# Side-chain substitutions in a minibinder against 40S ribosomal protein S12

The target was 40S ribosomal protein S12 from Mesangiospermae.

Target sequence: MSGEDAPVAEAPAPALGEPMDIMTALQLVLRKSRAHGGLARGLHEAAKVIEKHAAQLCVLAEDCDQADYVKLVKALCADHNVSLITVPSAKTLGEWAGLCKIDSEGKARKVVGCACVVVKDYGEESEGLHIVQEYVKSH

Starting minibinder sequence: GGEEEEDEEEMKRQIIRELALILADAKDKRILYMAALIIRDNGWKVSKRTQRRVEEVIREMEAAQ

Folding the sequences together gives this model.
Amino acid sequence: MSGEDAPVAEAPAPALGEPMDIMTALQLVLRKSRAHGGLARGLHEAAKVIEKHAAQLCVLAEDCDQADYVKLVKALCADHNVSLITVPSAKTLGEWAGLCKIDSEGKARKVVGCACVVVKDYGEESEGLHIVQEYVKSH
Amino acid sequence: GGEEEEDEEEMKRQIIRELALILADAKDKRILYMAALIIRDNGWKVSKRTQRRVEEVIREMEAAQ
Repeated sequence: MSGEDAPVAEAPAPALGEPMDIMTALQLVLRKSRAHGGLARGLHEAAKVIEKHAAQLCVLAEDCDQADYVKLVKALCADHNVSLITVPSAKTLGEWAGLCKIDSEGKARKVVGCACVVVKDYGEESEGLHIVQEYVKSH
Repeated sequence: GGEEEEDEEEMKRQIIRELALILADAKDKRILYMAALIIRDNGWKVSKRTQRRVEEVIREMEAAQ
């Protein structure tokens, strides 16, 4: 009996042409985590998760106009060894984190911007998770 | 546009509220200090309770230096 059920999802998928880009991978990771109840949205929730040592990934919006807020998030992640990815837009991050209403055509509406999201639990493993994890190792 | 300015103002209000909540219940001293400095240095209007907390955190951290 082996206690080494190694996760197989860390192996890169064979290329069928092009790998999924990092922003698409991140969107899928956040969607799956949200469906699993694994997202903390906003800095206060994120800080609580990080202080409990439960954070797997932090996502920070680069277009936040408060530079000191960005520094705070970066310091929090560095102090607790939490991986950090930045995205260009708080509106995009808010949409991916589910701070929006979805219309009948499946398009986001009334998106509330979100500067910071933390993943507590990725949920189901995916090719997107692979790509995100490789990205954070090389950046 | 006016839509972008409203979004930025809403984001600022959300940030202020989140920093106030951090000051109320976070335990990490560095994060408390940084949150307090952000509110003070930007001159943001906060509740009297939050303002007292800002001043308390700054006083404690600077006295420890």

All structures and outcomes below were predicted rather than measured, and real binding may differ.

(1) The first candidate carried Glu18Trp, in helix 1 of the binder. The glutamate lay against target Gly42 and Leu43 and hydrogen-bonded to the Leu43 backbone and to Tyr69. Predicted affinity decreased sharply, and the binder could not be placed reliably. A bulky indole probably could neither fit the site nor accept those hydrogen bonds. The starting design remained the running best.

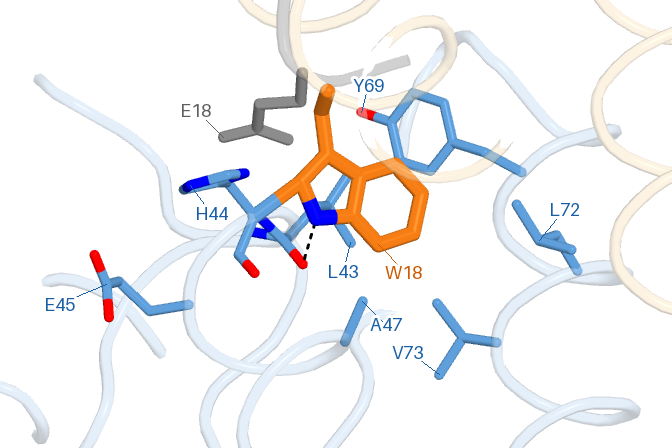
Glu18Trp near target Leu43, His44 and Tyr69, with the old side chain gray, the new one orange and target residues blue. These views use one predicted model apiece and draw its polar contacts as dashes; the text goes by what most predictions agree on, which may be fewer bonds.

(2) Asp7Ser + Arg30His altered two salt bridges, from binder Asp7 in helix 1 to target Lys91 and from binder Arg30 in helix 2 to target Asp79. Computed binding was essentially unchanged, and the pair was not kept. Ser7 found no lasting partner and binder Met11 lost contact with target Cys114, while His30 hydrogen-bonded to Asp79. Neither salt bridge appeared indispensable.

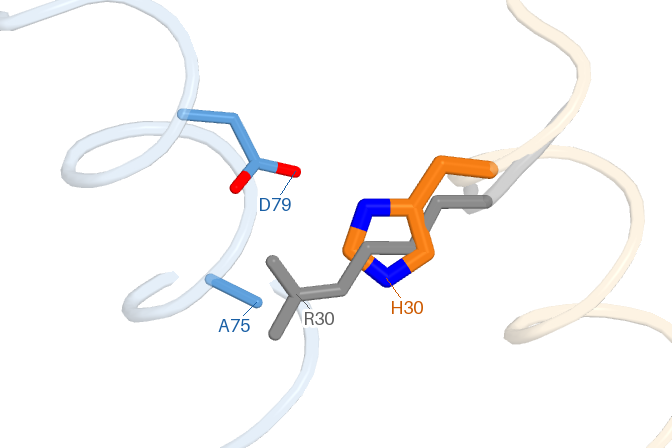
Arg30His beside target Ala75 and Asp79.

(3) Ala26Lys + Ala35Met lengthened two binder alanines, one in the loop between the helices, grazing target Glu51, and one in helix 2, grazing target Leu72. By the model, this candidate was far less likely to bind, and its position on the target was uncertain. Crowding was a plausible cause, although the two substitutions could not be separated.

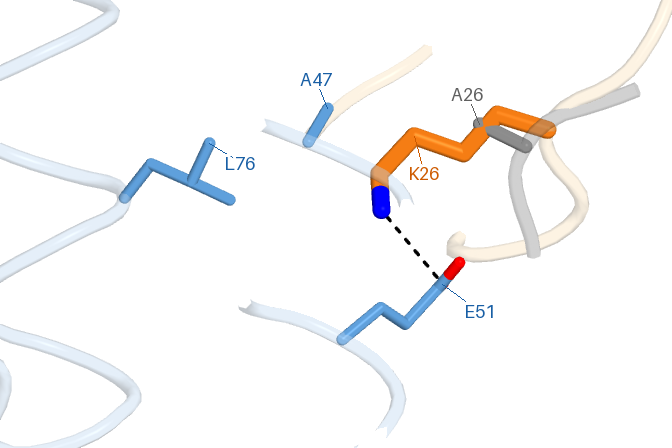
Ala26Lys with target Ala47, Glu51 and Leu76.

(4) The next candidate combined Ile15Thr + Glu18Phe + Ala35Val + Asn42Ile. In helix 1, Ile15 rested on target Tyr69 and Glu18 hydrogen-bonded to target Leu43 and Tyr69. In helix 2, Ala35 brushed target Leu72, and Asn42 brushed target Gln66 and Asp68. The result was far inferior by the score, with no dependable complex. Losing the glutamate's hydrogen bonds may have sufficed, as Glu18Trp suggested, but the other substitutions could have contributed.

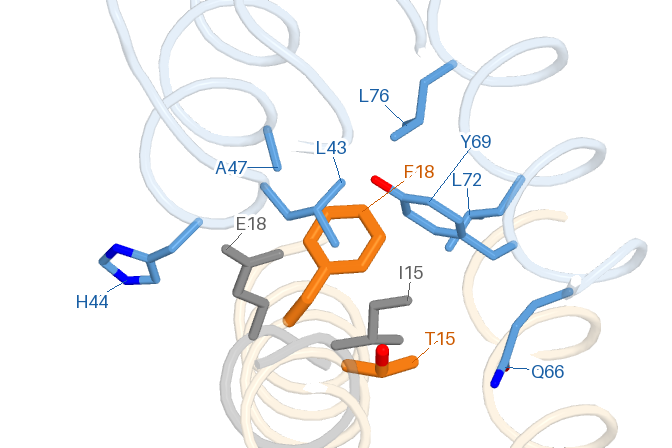
Ile15Thr + Glu18Phe among target Leu43, His44, Gln66 and Tyr69.

(5) Glu18Asp removed one methylene from the binder side chain that reached target Gly42, Leu43 and Tyr69. Predicted affinity stayed about level, and the glutamate was retained. Asp18 kept the hydrogen bond to the Leu43 backbone and lay against target Leu43 and His44, but no longer bonded to Tyr69. A carboxylate at the backbone therefore seemed more important than the bond to the tyrosine.

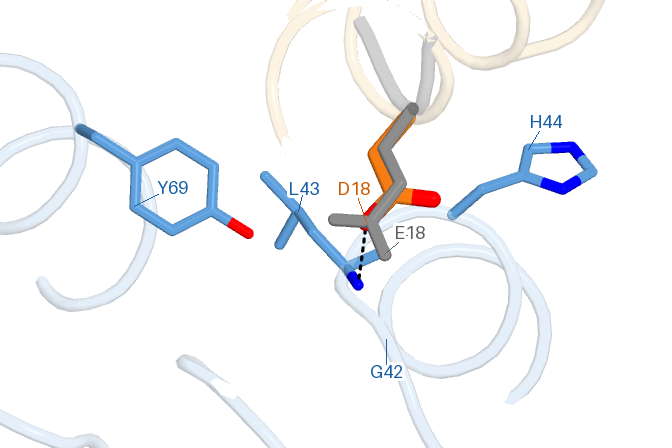
Glu18Asp with target Gly42, Leu43, His44 and Tyr69.

(6) Ile22Val trimmed a helix 1 residue seated against target Leu43 and His44. Computed binding went up greatly, and this candidate became the running best. Val22 kept both contacts, and binder Asn42 gained a hydrogen bond to target Gln66. The smaller side chain, still branched and hydrophobic, may have let the binder settle more comfortably, though the contacts hardly explained so large a gain.

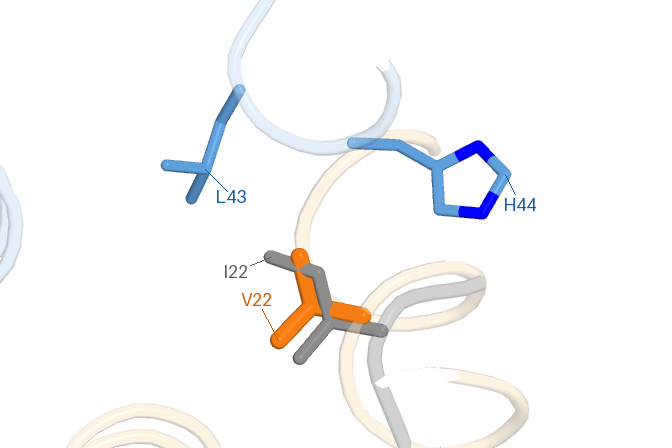
Ile22Val against target Leu43 and His44.

(7) Asp7Thr + Glu8Thr + Leu19Ala + Arg30Leu was built on the Val22 design. Binder Asp7 and Arg30 formed salt bridges with target Lys91 and Asp79, respectively. In helix 1, Glu8 sat near the like-charged target Asp65, and Leu19 lightly touched target Leu43, Tyr69 and Leu72. Predicted affinity decreased steeply, and no reliable arrangement emerged. Since both salt bridges had been spared at no cost in candidate 2, lost hydrophobic bulk at position 19 was a reasonable but untested explanation.

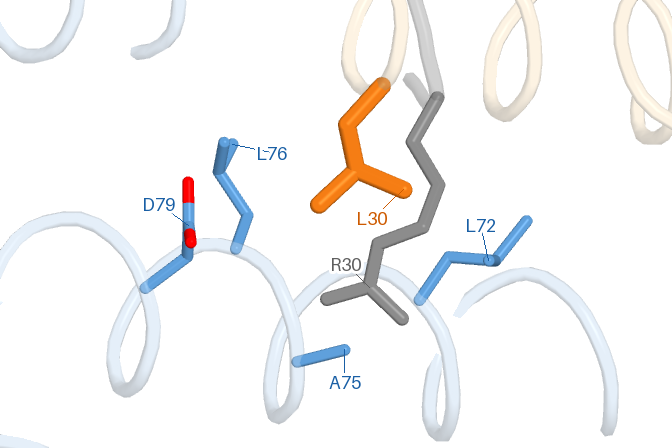
Arg30Leu with target Leu72, Ala75, Leu76 and Asp79.

(8) Val22Trp + Met34Tyr put an aromatic ring on each binder helix. Val22 had contacted target Leu43 and His44, and Met34 had contacted target Lys71, Leu72 and Ala75. The model rated the candidate much less likely to bind and could not position it with confidence. Given the preference for valine over isoleucine, tryptophan was probably too large at position 22, although the tyrosine's share was unknown.

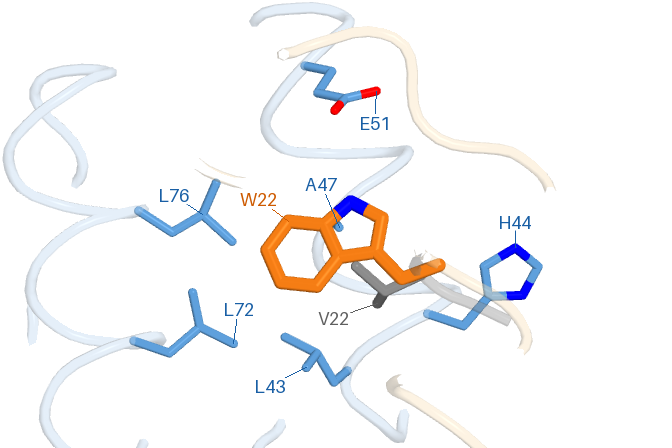
Val22Trp near target Leu43, His44, Ala47 and Leu76.

(9) Asp7Glu extended the helix 1 residue that leaned on target Lys91 and paired with its charge. The candidate was comparable by the score and was not adopted. Glu7 preserved the salt bridge, while binder Asn42 lost its hydrogen bond to target Gln66. The flexible lysine could apparently accommodate an acid of either length.

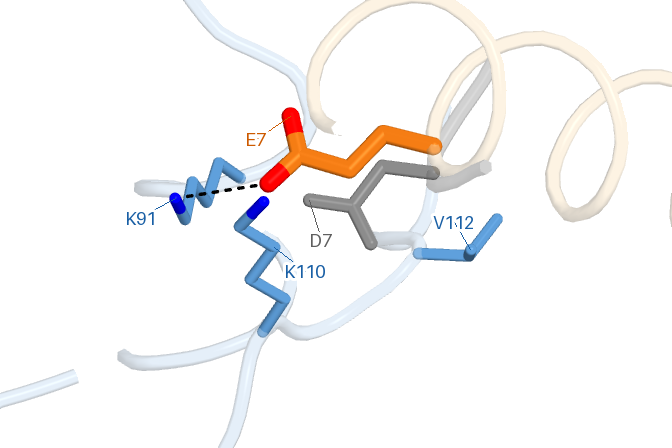
Asp7Glu with target Lys91, Lys110 and Val112.

(10) In helix 2, Arg30Lys + Ala35Trp replaced the arginine paired with target Asp79 and the alanine that just reached target Leu72. Computed binding went down heavily, leaving no trustworthy contacts to examine. Lysine conserved the positive charge, so the tryptophan was the likelier cause. Every candidate with a larger residue at position 35 had fared badly, though each also carried other substitutions.

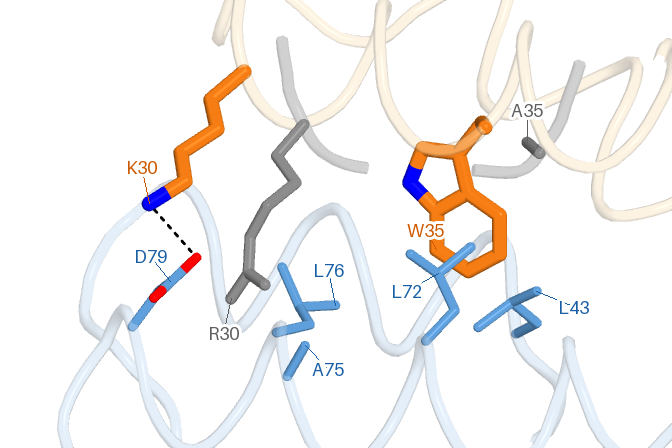
Arg30Lys + Ala35Trp with target Leu43, Leu72, Leu76 and Asp79.

(11) Glu18Tyr exchanged the binder carboxylate that bonded to target Tyr69 and the Leu43 backbone for a phenol. This was far inferior to the running best by the score, and the binding mode was unresolved. Tyrosine's hydroxyl can form hydrogen bonds, but on a large, neutral ring it was presumably no substitute for a compact acid.

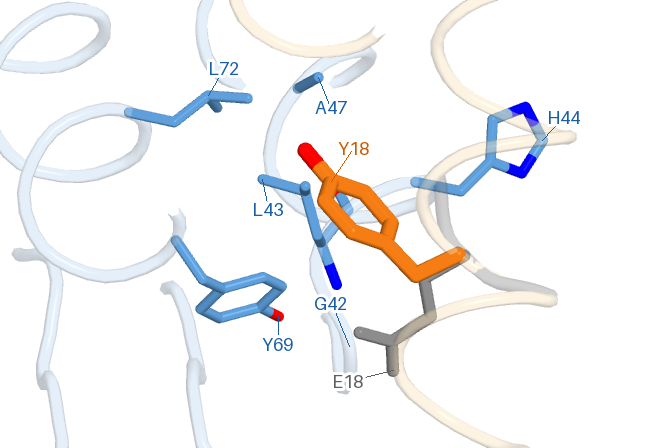
Glu18Tyr laid onto the earlier design's pose, with target Gly42, Leu43, His44 and Tyr69.

(12) Glu8Arg + Ile38Met reversed a helix 1 charge near target Asp65 and replaced a helix 2 residue lying on target Asp68 and Leu72. Predicted affinity increased, and both substitutions joined Val22 in the running best. Arg8 made only slight contact with Asp65, whereas Met38 kept the isoleucine's partners and added target Tyr69. The hydrogen bond from binder Asn42 to target Gln66 disappeared. Relief of charge repulsion, methionine's longer reach, or both could have accounted for the gain.

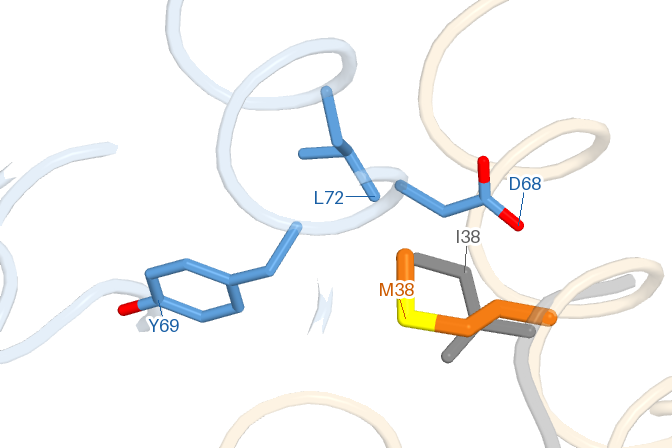
Ile38Met against target Asp68, Tyr69 and Leu72.

(13) Gln14Glu + Met34Arg introduced two charges into the binder. Gln14, in helix 1, skimmed target Val112 and Gly113, while Met34 covered target Lys71, Leu72 and Ala75. By the model, the candidate was less likely to bind. Glu14 had no stable contact, Arg34 kept only Leu72 and Ala75, and binder Ile31 lost its contact with Ala75. Arginine may have been ill suited to a hydrophobic patch beside a lysine, but an effect of Glu14 could not be excluded.

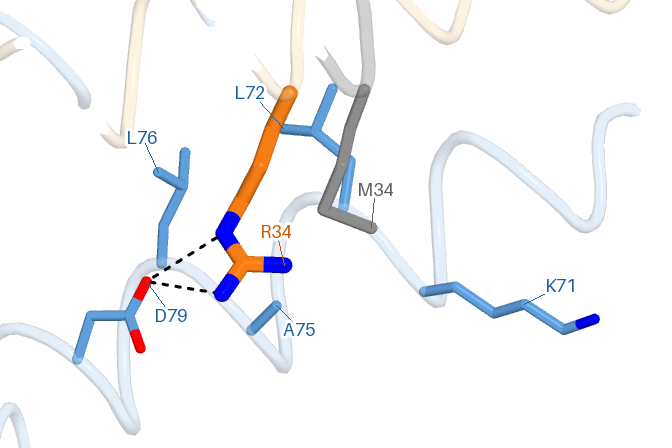
Met34Arg with target Lys71, Leu72 and Ala75.

(14) Asp7Glu + Lys12Arg + Ala26Gly + Ile31Leu spanned both binder helices and the loop. Asp7 formed salt bridges with target Lys91 and Lys110, Lys12 had no consistent partner, Ala26 grazed target Glu51, and Ile31 rested on target Leu72, Ala75 and Leu76. The candidate was superior by the score, and all four substitutions were carried forward. Glu7 paired with Lys91, Leu31 lay on Leu72 and Leu76, and Arg12 and Gly26 behaved like their predecessors. Elsewhere, binder Asp25 gained a salt bridge to target Lys48, binder Arg30 packed against target Asp79, and binder Asn42 hydrogen-bonded to target Asp68, while binder Met34 left target Lys71. As Asp7Glu alone had been neutral, a small adjustment around the loop and helix 2 seemed plausible, but no single substitution could be credited.

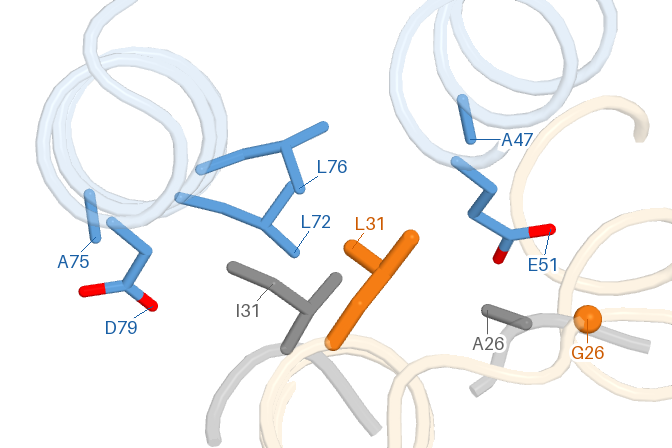
Ala26Gly + Ile31Leu with target Glu51, Leu72, Ala75 and Leu76.

(15) Ile15Gly + Glu18Arg + Leu21Arg + Leu31Ile changed three helix 1 residues and restored isoleucine in helix 2. Ile15 had touched target Gln66 and Tyr69, Glu18 had bonded to target Leu43 and Tyr69, Leu21 had met target His44, and Leu31 had met target Leu72 and Leu76. Computed binding went down drastically, with no well-defined complex. Charge reversal at position 18 and a helix-weakening glycine at position 15 were both credible causes, though neither was tested alone.

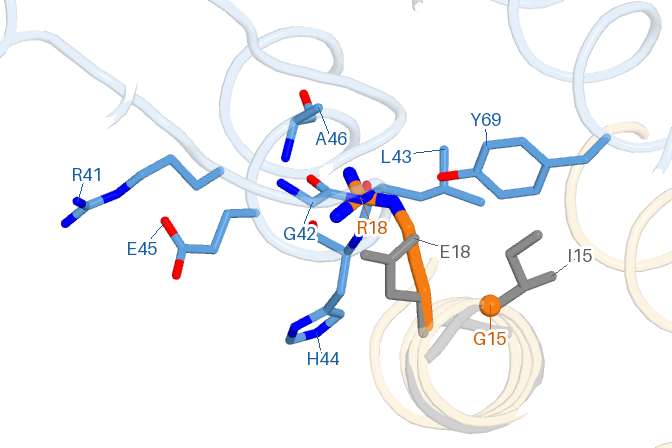
Ile15Gly + Glu18Arg laid onto the earlier design's pose, with target Gly42, Leu43, His44 and Tyr69.

(16) Ile15Leu moved the branch point of the binder side chain resting on target Gln66 and Tyr69. Predicted affinity decreased greatly. Leu15 touched the same residues, yet binder Arg8 and Asp25 lost the salt bridges they made in the running best to target Asp65 and Lys48, and binder Asn42 lost its hydrogen bond to target Asp68. The different shape may have shifted the binder enough to disturb distant polar contacts, despite unchanged size and similar hydrophobicity.

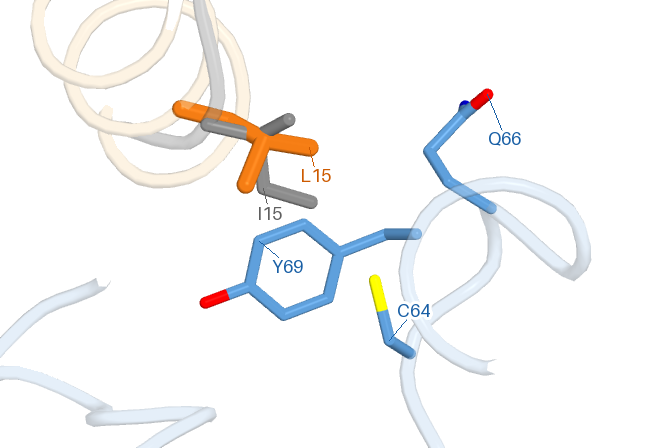
Ile15Leu beside target Cys64, Gln66 and Tyr69.

(17) Met11Leu + Arg30Glu replaced a helix 1 methionine lying on target Gly113 and the helix 2 arginine that packed and paired with target Asp79. The candidate was inferior by the score and was set aside. Leu11 contacted target Cys64 and Cys114 instead, and Glu30 held no persistent contact. Repulsion from Asp79 would have explained why glutamate seemed less acceptable than histidine at position 30, but the leucine may also have mattered.

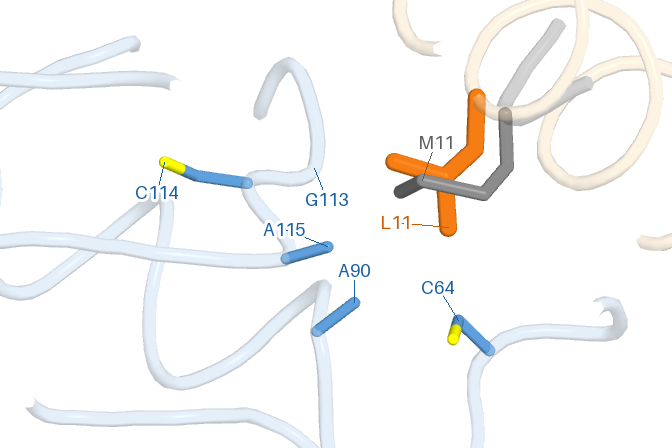
Met11Leu with target Cys64, Gly113 and Cys114.

The best design overall was candidate 14, which carried Asp7Glu + Glu8Arg + Lys12Arg + Ile22Val + Ala26Gly + Ile31Leu + Ile38Met relative to the start. By the model, it was far more likely to bind than the starting design, and its interface was predicted with confidence.

Final sequence: GGEEEEEREEMRRQIIRELALVLADGKDKRLLYMAALMIRDNGWKVSKRTQRRVEEVIREMEAAQ

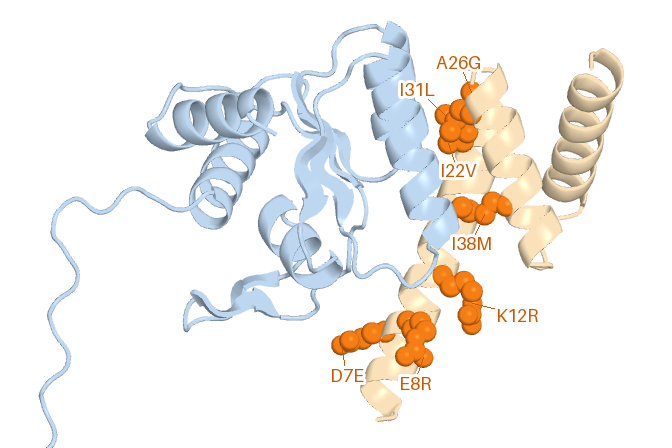
The whole final complex, with the target pale blue, the binder pale orange and side chains that differ from the start as orange spheres.

Taken together, the predictions favored a closely fitted helix 1 over target Leu43, His44 and Tyr69. Single substitutions gave the firmest evidence, supporting an acid at binder position 18 to bond with the Leu43 backbone, valine over isoleucine at 22, and isoleucine over leucine at 15. On helix 2, the preferred design laid hydrophobic Leu31, Met34 and Met38 along target Tyr69, Leu72, Ala75 and Leu76. Polar contacts surrounded this core, with binder Glu7, Arg8, Asp25 and Arg30 pairing with target Lys91, Asp65, Lys48 and Asp79, respectively, and the binder loop hydrogen-bonding to target Glu51 and His80. The salt bridges from positions 7 and 30 appeared dispensable in the starting design.

The predictions most clearly disfavored aromatic residues at binder position 18 and leucine at 15. Less certainly, because the substitutions came in combination, they argued against bulky side chains at 22, 26 and 35, truncation at 15 or 19, a positive charge at 18 or 34, and an acid facing target Asp65 or Asp79.